Substitutions in a minibinder against ribosomal RNA small subunit methyltransferase D

The target was ribosomal RNA small subunit methyltransferase D from Pseudomonadota, with this sequence: MNKNKSGSRNQLRIIAGKWRGRKLAFPDVDGLRPTTDRVRETLFNWLQPVVSGAHCLDLFAGSGALGWEALSRGAAHVTMVDRHPCVIEQLKKHIVLLGDKGARCIQADGLKFLNGSGKSYDIVFLDPPFQAGLLKGCIDMLYRKNYLETGARVYIEHDKSEALPEIPPNWQLSRSKQAGHVGYHLFIVL

The starting design was an 84-residue minibinder: EDDAERFRRVLARAERIAAAAGGNLTDRQQRKARRFLAVMRLLLHLLGRVSEASSDEATRRRRERSLRRMFIRSFAKLEELVRQ

Backbone model:
């Protein structure tokens, strides 16, 4: 039983791109649930037309699964935000391990980060902790403030038991899928 | 006259404007231009789908006006980008 605990539960694997096959450790933090390989592969197939050269925001970075995959596939920059200091420490270790210059790690609450001033992004990942009630506030802030380029993609992941909040009128649904109890959706900002 | 055909002509003009500016744009500006064009293409597609929908006339007209406004805005953003 110790063998199953030591390695495979707390690692993510980069699926494609310049770091294909690399394994990255992530901290054992309550509520940390990395996106599955299947969901991540599907998402990045959807993002293939736009990921190269993109400036990305991973507002609830966690293990970094989405942000590192984006950089591996050619994103120019990823801002990774997480409130947990141990998460941020691990992400900074990943920067050193990978030799990357495109990632920026910010310890912050996701809503407070959006309440500040910032730059606009081409891709935004919204994968907040389930049951936390954060999704509506994040969507409202992204819509009202200058965080989204025209043609930007917004990825939303949620538990199926939670209704998706009202989507802004200029966010066009592009892709939608379910995997187990998770619903995940990609929007294009018009 | 066909509204979609008018916007197809505007899109073709937008594509020529972006191509003519090409080498004078930074990599970031080139990505923005491609995204404006992609949004314009998507809006044209959506505009065609609204005319095929079996929604009521008032709802259809509101959606059409919204899509046209977004299309014109994207064209204006492309023109502004190229002018800089």
């Amino acid at each position: 039983m110790n063998k199953n605990k030591s390695g495979s539960r707390n690692q993510l694997r980069i699926i494609a791109g310049k770091w294909r096959g690399r394994k990255l450790a992530f901290p054992d933090v309550d509520g940390l649930r990395p996106t599955t390989d299947r969901v991540r592969e599907t998402l990045f197939n959807w993002l293939q037309p736009v990921v190269s050269g993109a400036h990305c925001l991973d507002l609830f970075a966690g293990s970094g699964a989405l942000g590192w995959e984006a950089l591996s596939r050619g994103a120019a920059h990823v801002t990774m935000v997480d409130r947990h200091p141990c998460v941020i420490e691990q992400l900074k270790k990943h920067i050193v391990l990978l030799g990357d210059k495109g990632a920026r790690c910010i310890q912050a609450d996701g809503l407070k980060f959006l309440n500040g001033s910032g730059k606009s992004y081409d891709i935004v990942f919204l994968d907040p902790p389930f049951q936390a009630g954060l999704l509506k506030g994040c969507i409202d802030m992204l819509y009202r403030k200058n965080y989204l380029e025209t043609g930007a993609r917004v990825y939303i992941e949620h538990d199926k038991s939670e209704a998706l909040p009202e989507i802004p009128p200029n966010w066009q649904l592009s892709r939608s899928k379910q995997a187990g109890h998770v619903g995940y959706h990609l929007f294009i900002v018009l | 006259e066909d509204d979609a055909e008018r916007f197809r002509r505007v899109l073709a003009r937008a594509e020529r404007i972006a191509a003519a500016a090409g080498g004078n744009l930074t990599d970031r500006q080139q990505r923005k231009a491609r995204r404006f064009l992609a949004v314009m293409r998507l809006l044209l597609h959506l505009l065609g789908r609204v005319s095929e929908a079996s929604s009521d006339e008032a709802t259809r007209r509101r959606r059409e006006r919204s899509l046209r406004r977004m299309f014109i805005r994207s064209f204006a953003k492309l023109e502004e980008l190229v002018r800089q």

Every structure and every effect on binding described here was a computational prediction, and none was measured.

The first variant carried R31Q, in helix 2 of the binder, and its predicted effect on affinity was beneficial. Arg31 had rested against the target's Gly53 and hydrogen-bonded to its backbone. Glutamine kept those contacts and also bonded to the backbone of the target's Ser52. A shorter, neutral side chain that can both donate and accept hydrogen bonds may have suited this loop better than arginine did. The variant became the parent, the design on which further substitutions were made.

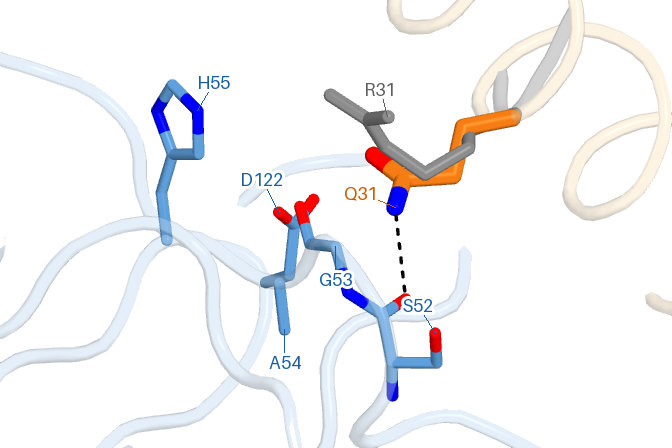
R31Q near target residues Ser52, Gly53, Ala54, His55 and Asp122, with the old side chain in gray, the new one in orange and the target's residues in blue. Throughout, dashed lines are the polar contacts of just the one model drawn; the discussion ignores those that don't recur across predictions.

K77S, in the binder's helix 3, was modelled as a probable impairment. Lys77 had made a hydrogen bond to Thr150, in a target loop, whereas serine held no lasting contact, presumably because it was too short to reach. Elsewhere, a salt bridge between the binder's Arg28 and the target's Glu149 disappeared. The parent kept its lysine.

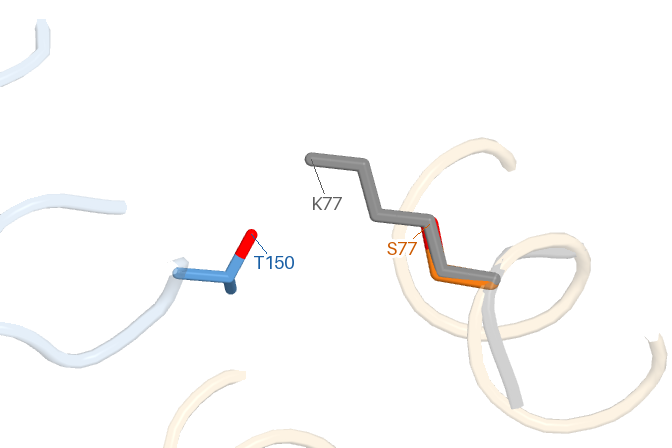
K77S beside the target's Thr150.

Introducing K77Y at the same position greatly lowered the predicted affinity. The variant could not be placed reliably on the target, so there were no new contacts to inspect. One possibility was that a rigid ring could not bring its hydroxyl to the target's Thr150 as the flexible lysine had brought its amine. The substitution was dropped.

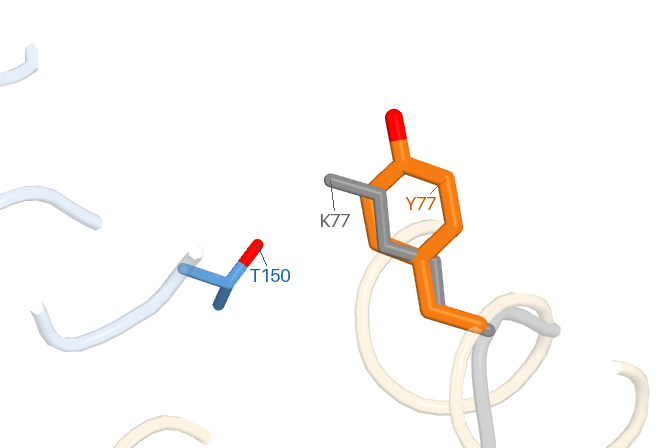
K77Y laid onto the parent's pose, with the target's Thr150.

When K32R was applied in helix 2, binding was expected to strengthen. Lys32 had formed a salt bridge with the target's Glu149, and arginine paired with the same residue, so the contacts alone did not explain the gain. Arginine's flat guanidinium group may simply have met the carboxylate with better geometry. K32R joined R31Q in the parent.

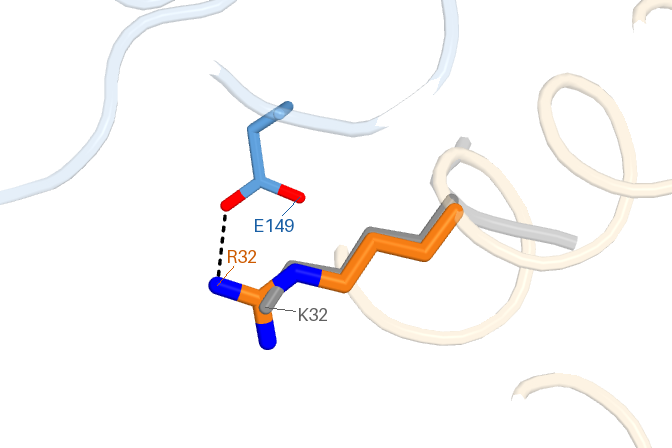
K32R beside the target's Glu149.

The computed effect of R28S, also in helix 2, was severely detrimental. Arg28 had lain against the target's His55 and formed salt bridges with its Asp122 and Glu149. With serine, no trustworthy arrangement of the complex emerged. Serine has neither the length nor the charge to span those acidic residues, which suggested that the arginine had been an anchor. Arg28 stayed.

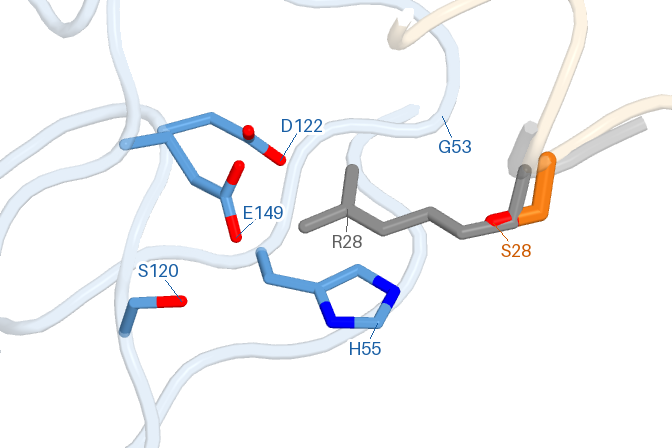
R28S superimposed on the parent's pose, near target residues including His55, Asp122 and Glu149.

Back at position 31, Q31H came out of the calculation as a probable impairment. In the current parent, Gln31 bonded only to the backbone of the target's Gly53. Histidine bonded to the backbone of Ser52 instead, and leaned on Gly53 and Asp122. The added packing made the loss hard to explain, although the stiffer ring may have fitted the loop less comfortably. The variant was set aside.

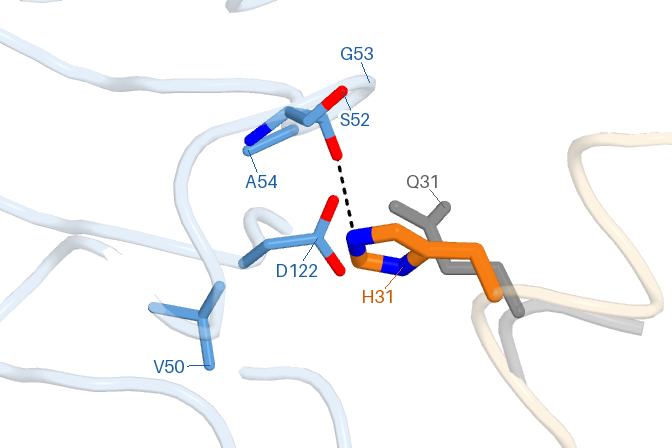
Q31H among the target's Val50, Ser52, Gly53, Ala54 and Asp122.

Introducing Q31Y into the binder greatly raised its predicted affinity. Where glutamine had bonded to the backbone of the target's Gly53, tyrosine bonded to that of Val50 and lay across Val50, Ser52, Gly53, Ala54 and Asp122. Small residues leave a loop's backbone exposed, and a flat ring tipped with a hydroxyl seemed well shaped to cover that surface while bonding to it. The gain came even though the binder's Arg35 gave up its own hydrogen bond to the Val50 backbone, along with its packing and salt bridge with Asp122. The parent now carried Tyr31 and Arg32.

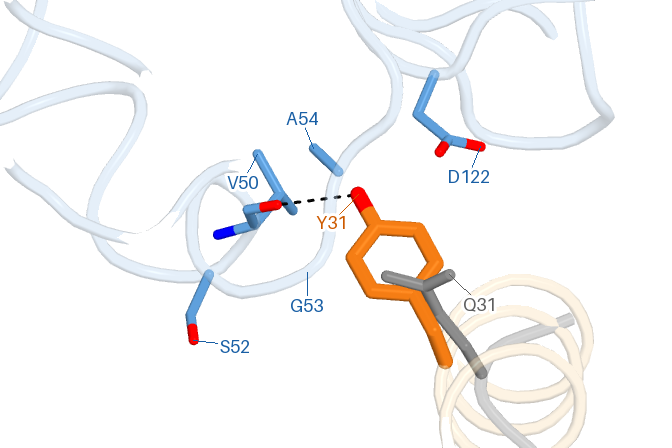
Q31Y with the target's Val50, Ser52, Gly53, Ala54 and Asp122.

When R65A was applied in helix 3, binding was expected to persist essentially unchanged. Neither the arginine nor the alanine engaged the target consistently, so removing the long, charged side chain apparently took nothing from the interface. The substitution was not carried forward.

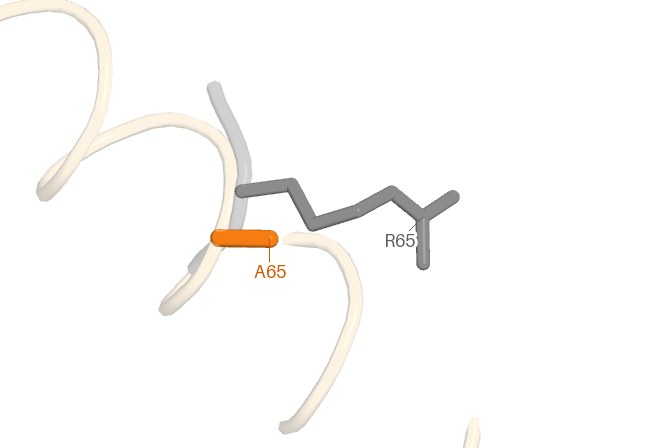
R65A, with no target residue close enough to be drawn.

For E52A, in the binder's helix 2, no real effect on affinity was expected. Glu52 had no stable partner on the target, and alanine found none either. Alanine generally favors helices, but any such benefit did not show here, and the parent stayed as it was.

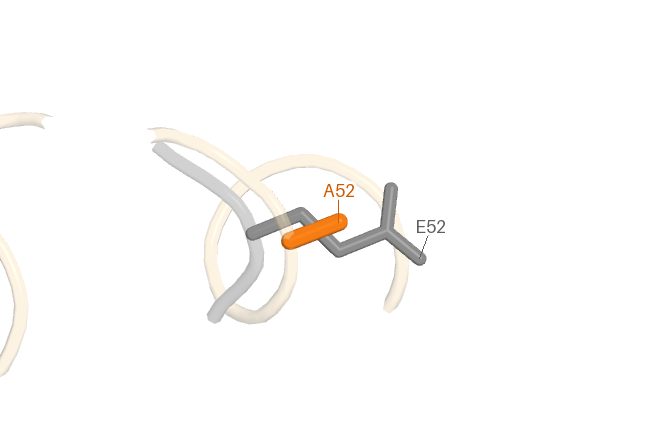
E52A on the binder, with no target residue near enough to show.

R35I, in helix 2, was modelled as a probable impairment, and a large one. Arg35 had rested on the target's Val50, close to the like charge of the target's Arg153. Isoleucine would have removed that repulsion, yet the variant had no dependable docked position. Perhaps a short, branched side chain could not reproduce the arginine's packing, or the positive charge had been useful on a face that also met acidic residues. The parent retained Arg35.

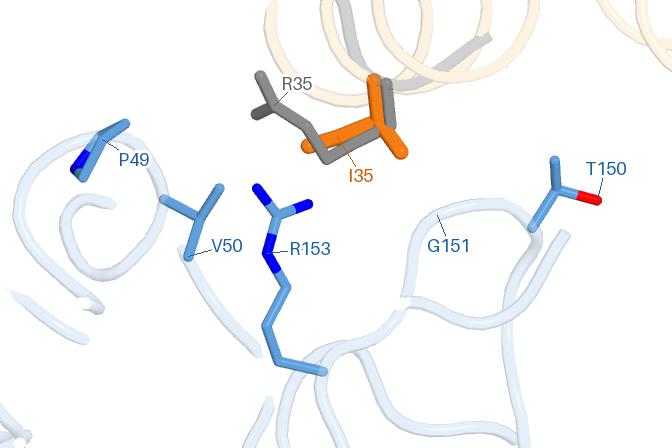
R35I laid onto the parent's pose, with the target's Pro49, Val50, Thr150, Gly151 and Arg153.

Introducing R41Q into the binder kept its predicted affinity about the same. Position 41 belonged to helix 2, which supplied most of the interface, but neither arginine nor glutamine made a sustained contact there. The side chain probably pointed away from the binding face. The substitution was not adopted.

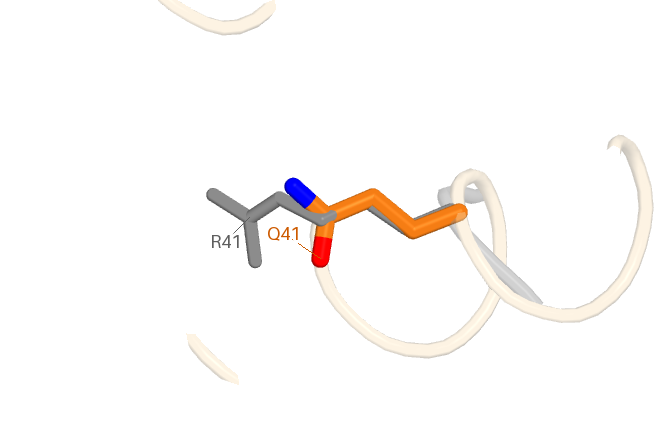
R41Q, with no target residue within drawing range.

When Y31W was applied, binding was expected to weaken sharply. Tryptophan traded the hydrogen bond to the target's Val50 backbone for one to the Ser52 backbone. It still touched Asp122, but lost all of tyrosine's packing along the loop from Val50 to Ala54. An aromatic ring was evidently not enough: tryptophan, like histidine, has its polar atom within the ring, and neither reproduced tyrosine's fit. Both also bonded to Ser52, so that bond alone did not mark a better design. Tyr31 remained.

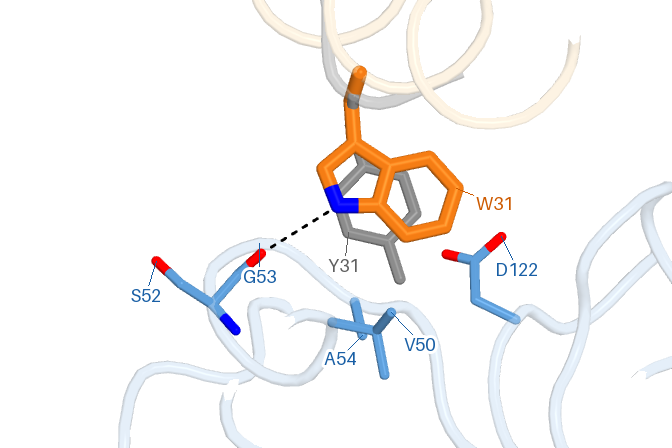
Y31W among the target's Val50, Ser52, Gly53, Ala54 and Asp122.

The predicted effect of S55L, in a loop of the binder, was negligible. Neither serine nor leucine stayed in contact with the target, so the added hydrophobic surface presumably had nothing there to bury itself against. The parent was unchanged.

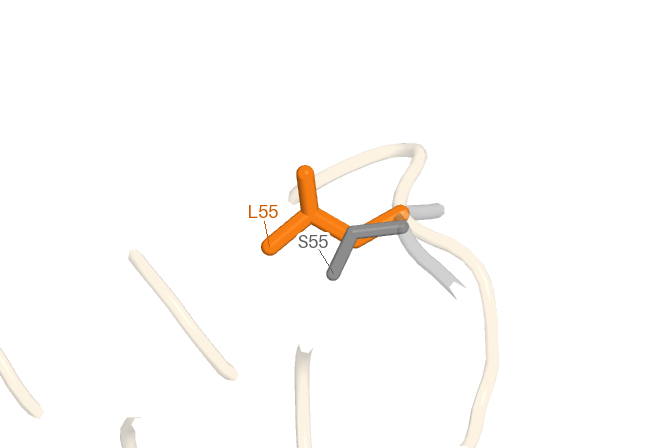
S55L, with no target residue close enough to appear.

V39H, in helix 2, was computed to be a probable impairment. Val39 had sat against the target's Thr150 and Leu190, and histidine touched the same residues, but the surrounding contacts shifted. The binder's Leu43 lost Leu190 while its Leu46 picked that residue up, and the binder's Met70 came away from the target's Asn170. A larger, more polar side chain had plausibly disturbed a closely fitted hydrophobic patch. Valine was kept.

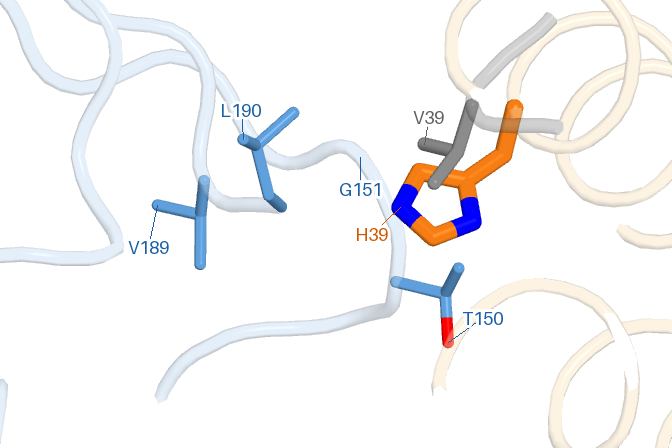
V39H beside the target's Thr150, Gly151, Val189 and Leu190.

Introducing K77F into helix 3 lowered the predicted affinity. Phenylalanine lay against the target's Thr150 but could not replace lysine's hydrogen bond to it. Elsewhere, the binder's Tyr31 and Val39 lost their packing against the target's Val50 and Leu190, respectively. Taken with serine and tyrosine, this suggested that position 77 needed a long, flexible hydrogen-bond donor, and perhaps its positive charge too. Lys77 stayed.

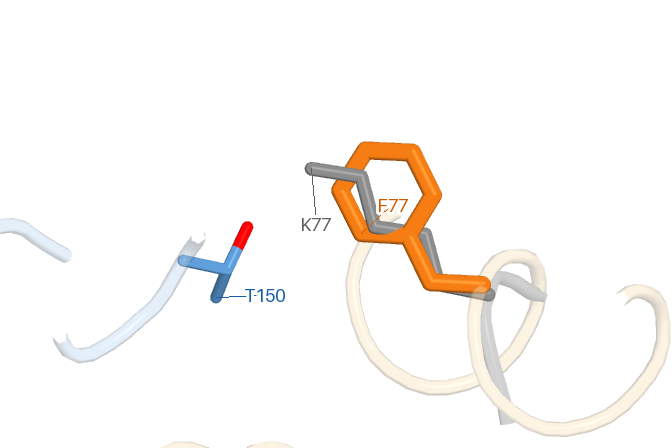
K77F next to the target's Thr150.

The best design overall differed from the start by R31Y, reached by way of glutamine, and by K32R. It was predicted to bind far better than the starting design, and its interface was modelled with confidence.

Its sequence was: EDDAERFRRVLARAERIAAAAGGNLTDRQQYRARRFLAVMRLLLHLLGRVSEASSDEATRRRRERSLRRMFIRSFAKLEELVRQ

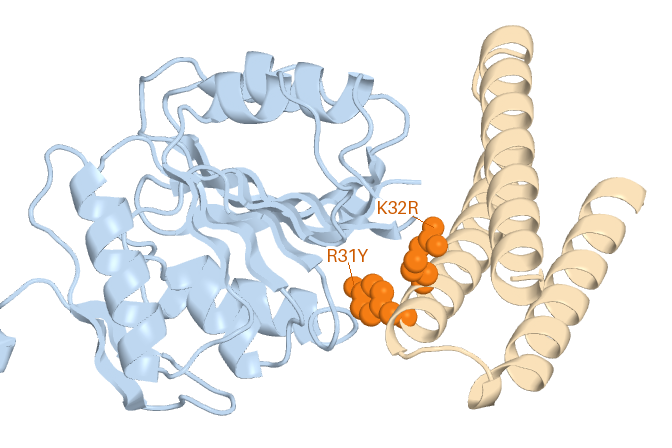
The whole final complex, with the target in pale blue, the binder in pale orange and the side chains changed by R31Y and K32R as orange spheres.

So what did this target want from a binder? The predictions favored a helix with a positively charged, aromatic stretch followed by a hydrophobic one. Arginines at binder positions 28 and 32 served the target's acidic Asp122 and Glu149, and tyrosine at 31 covered the target loop from Val50 to Ala54 while bonding to its backbone. Arginine was worth keeping at 35, despite a like charge nearby. Farther along, a compact nonpolar valine at 39, together with the binder's Phe36, Leu42, Leu43, Leu46 and Met70, covered the surface around the target's Thr150 and Leu190, although those neighbors were never varied. From helix 3, lysine at 77 supplied a hydrogen bond to Thr150.

The predictions argued against swapping the arginines at 28 and 35 for shorter, uncharged residues, against histidine or tryptophan at 31, against a bulkier polar residue at 39, and against serine or an aromatic ring at 77. Substitutions away from the interface, at binder positions 41, 52, 55 and 65, made little difference. The computed gains came where the binder already touched the target, apparently from matching a side chain's shape and polar tip to the surface in front of it.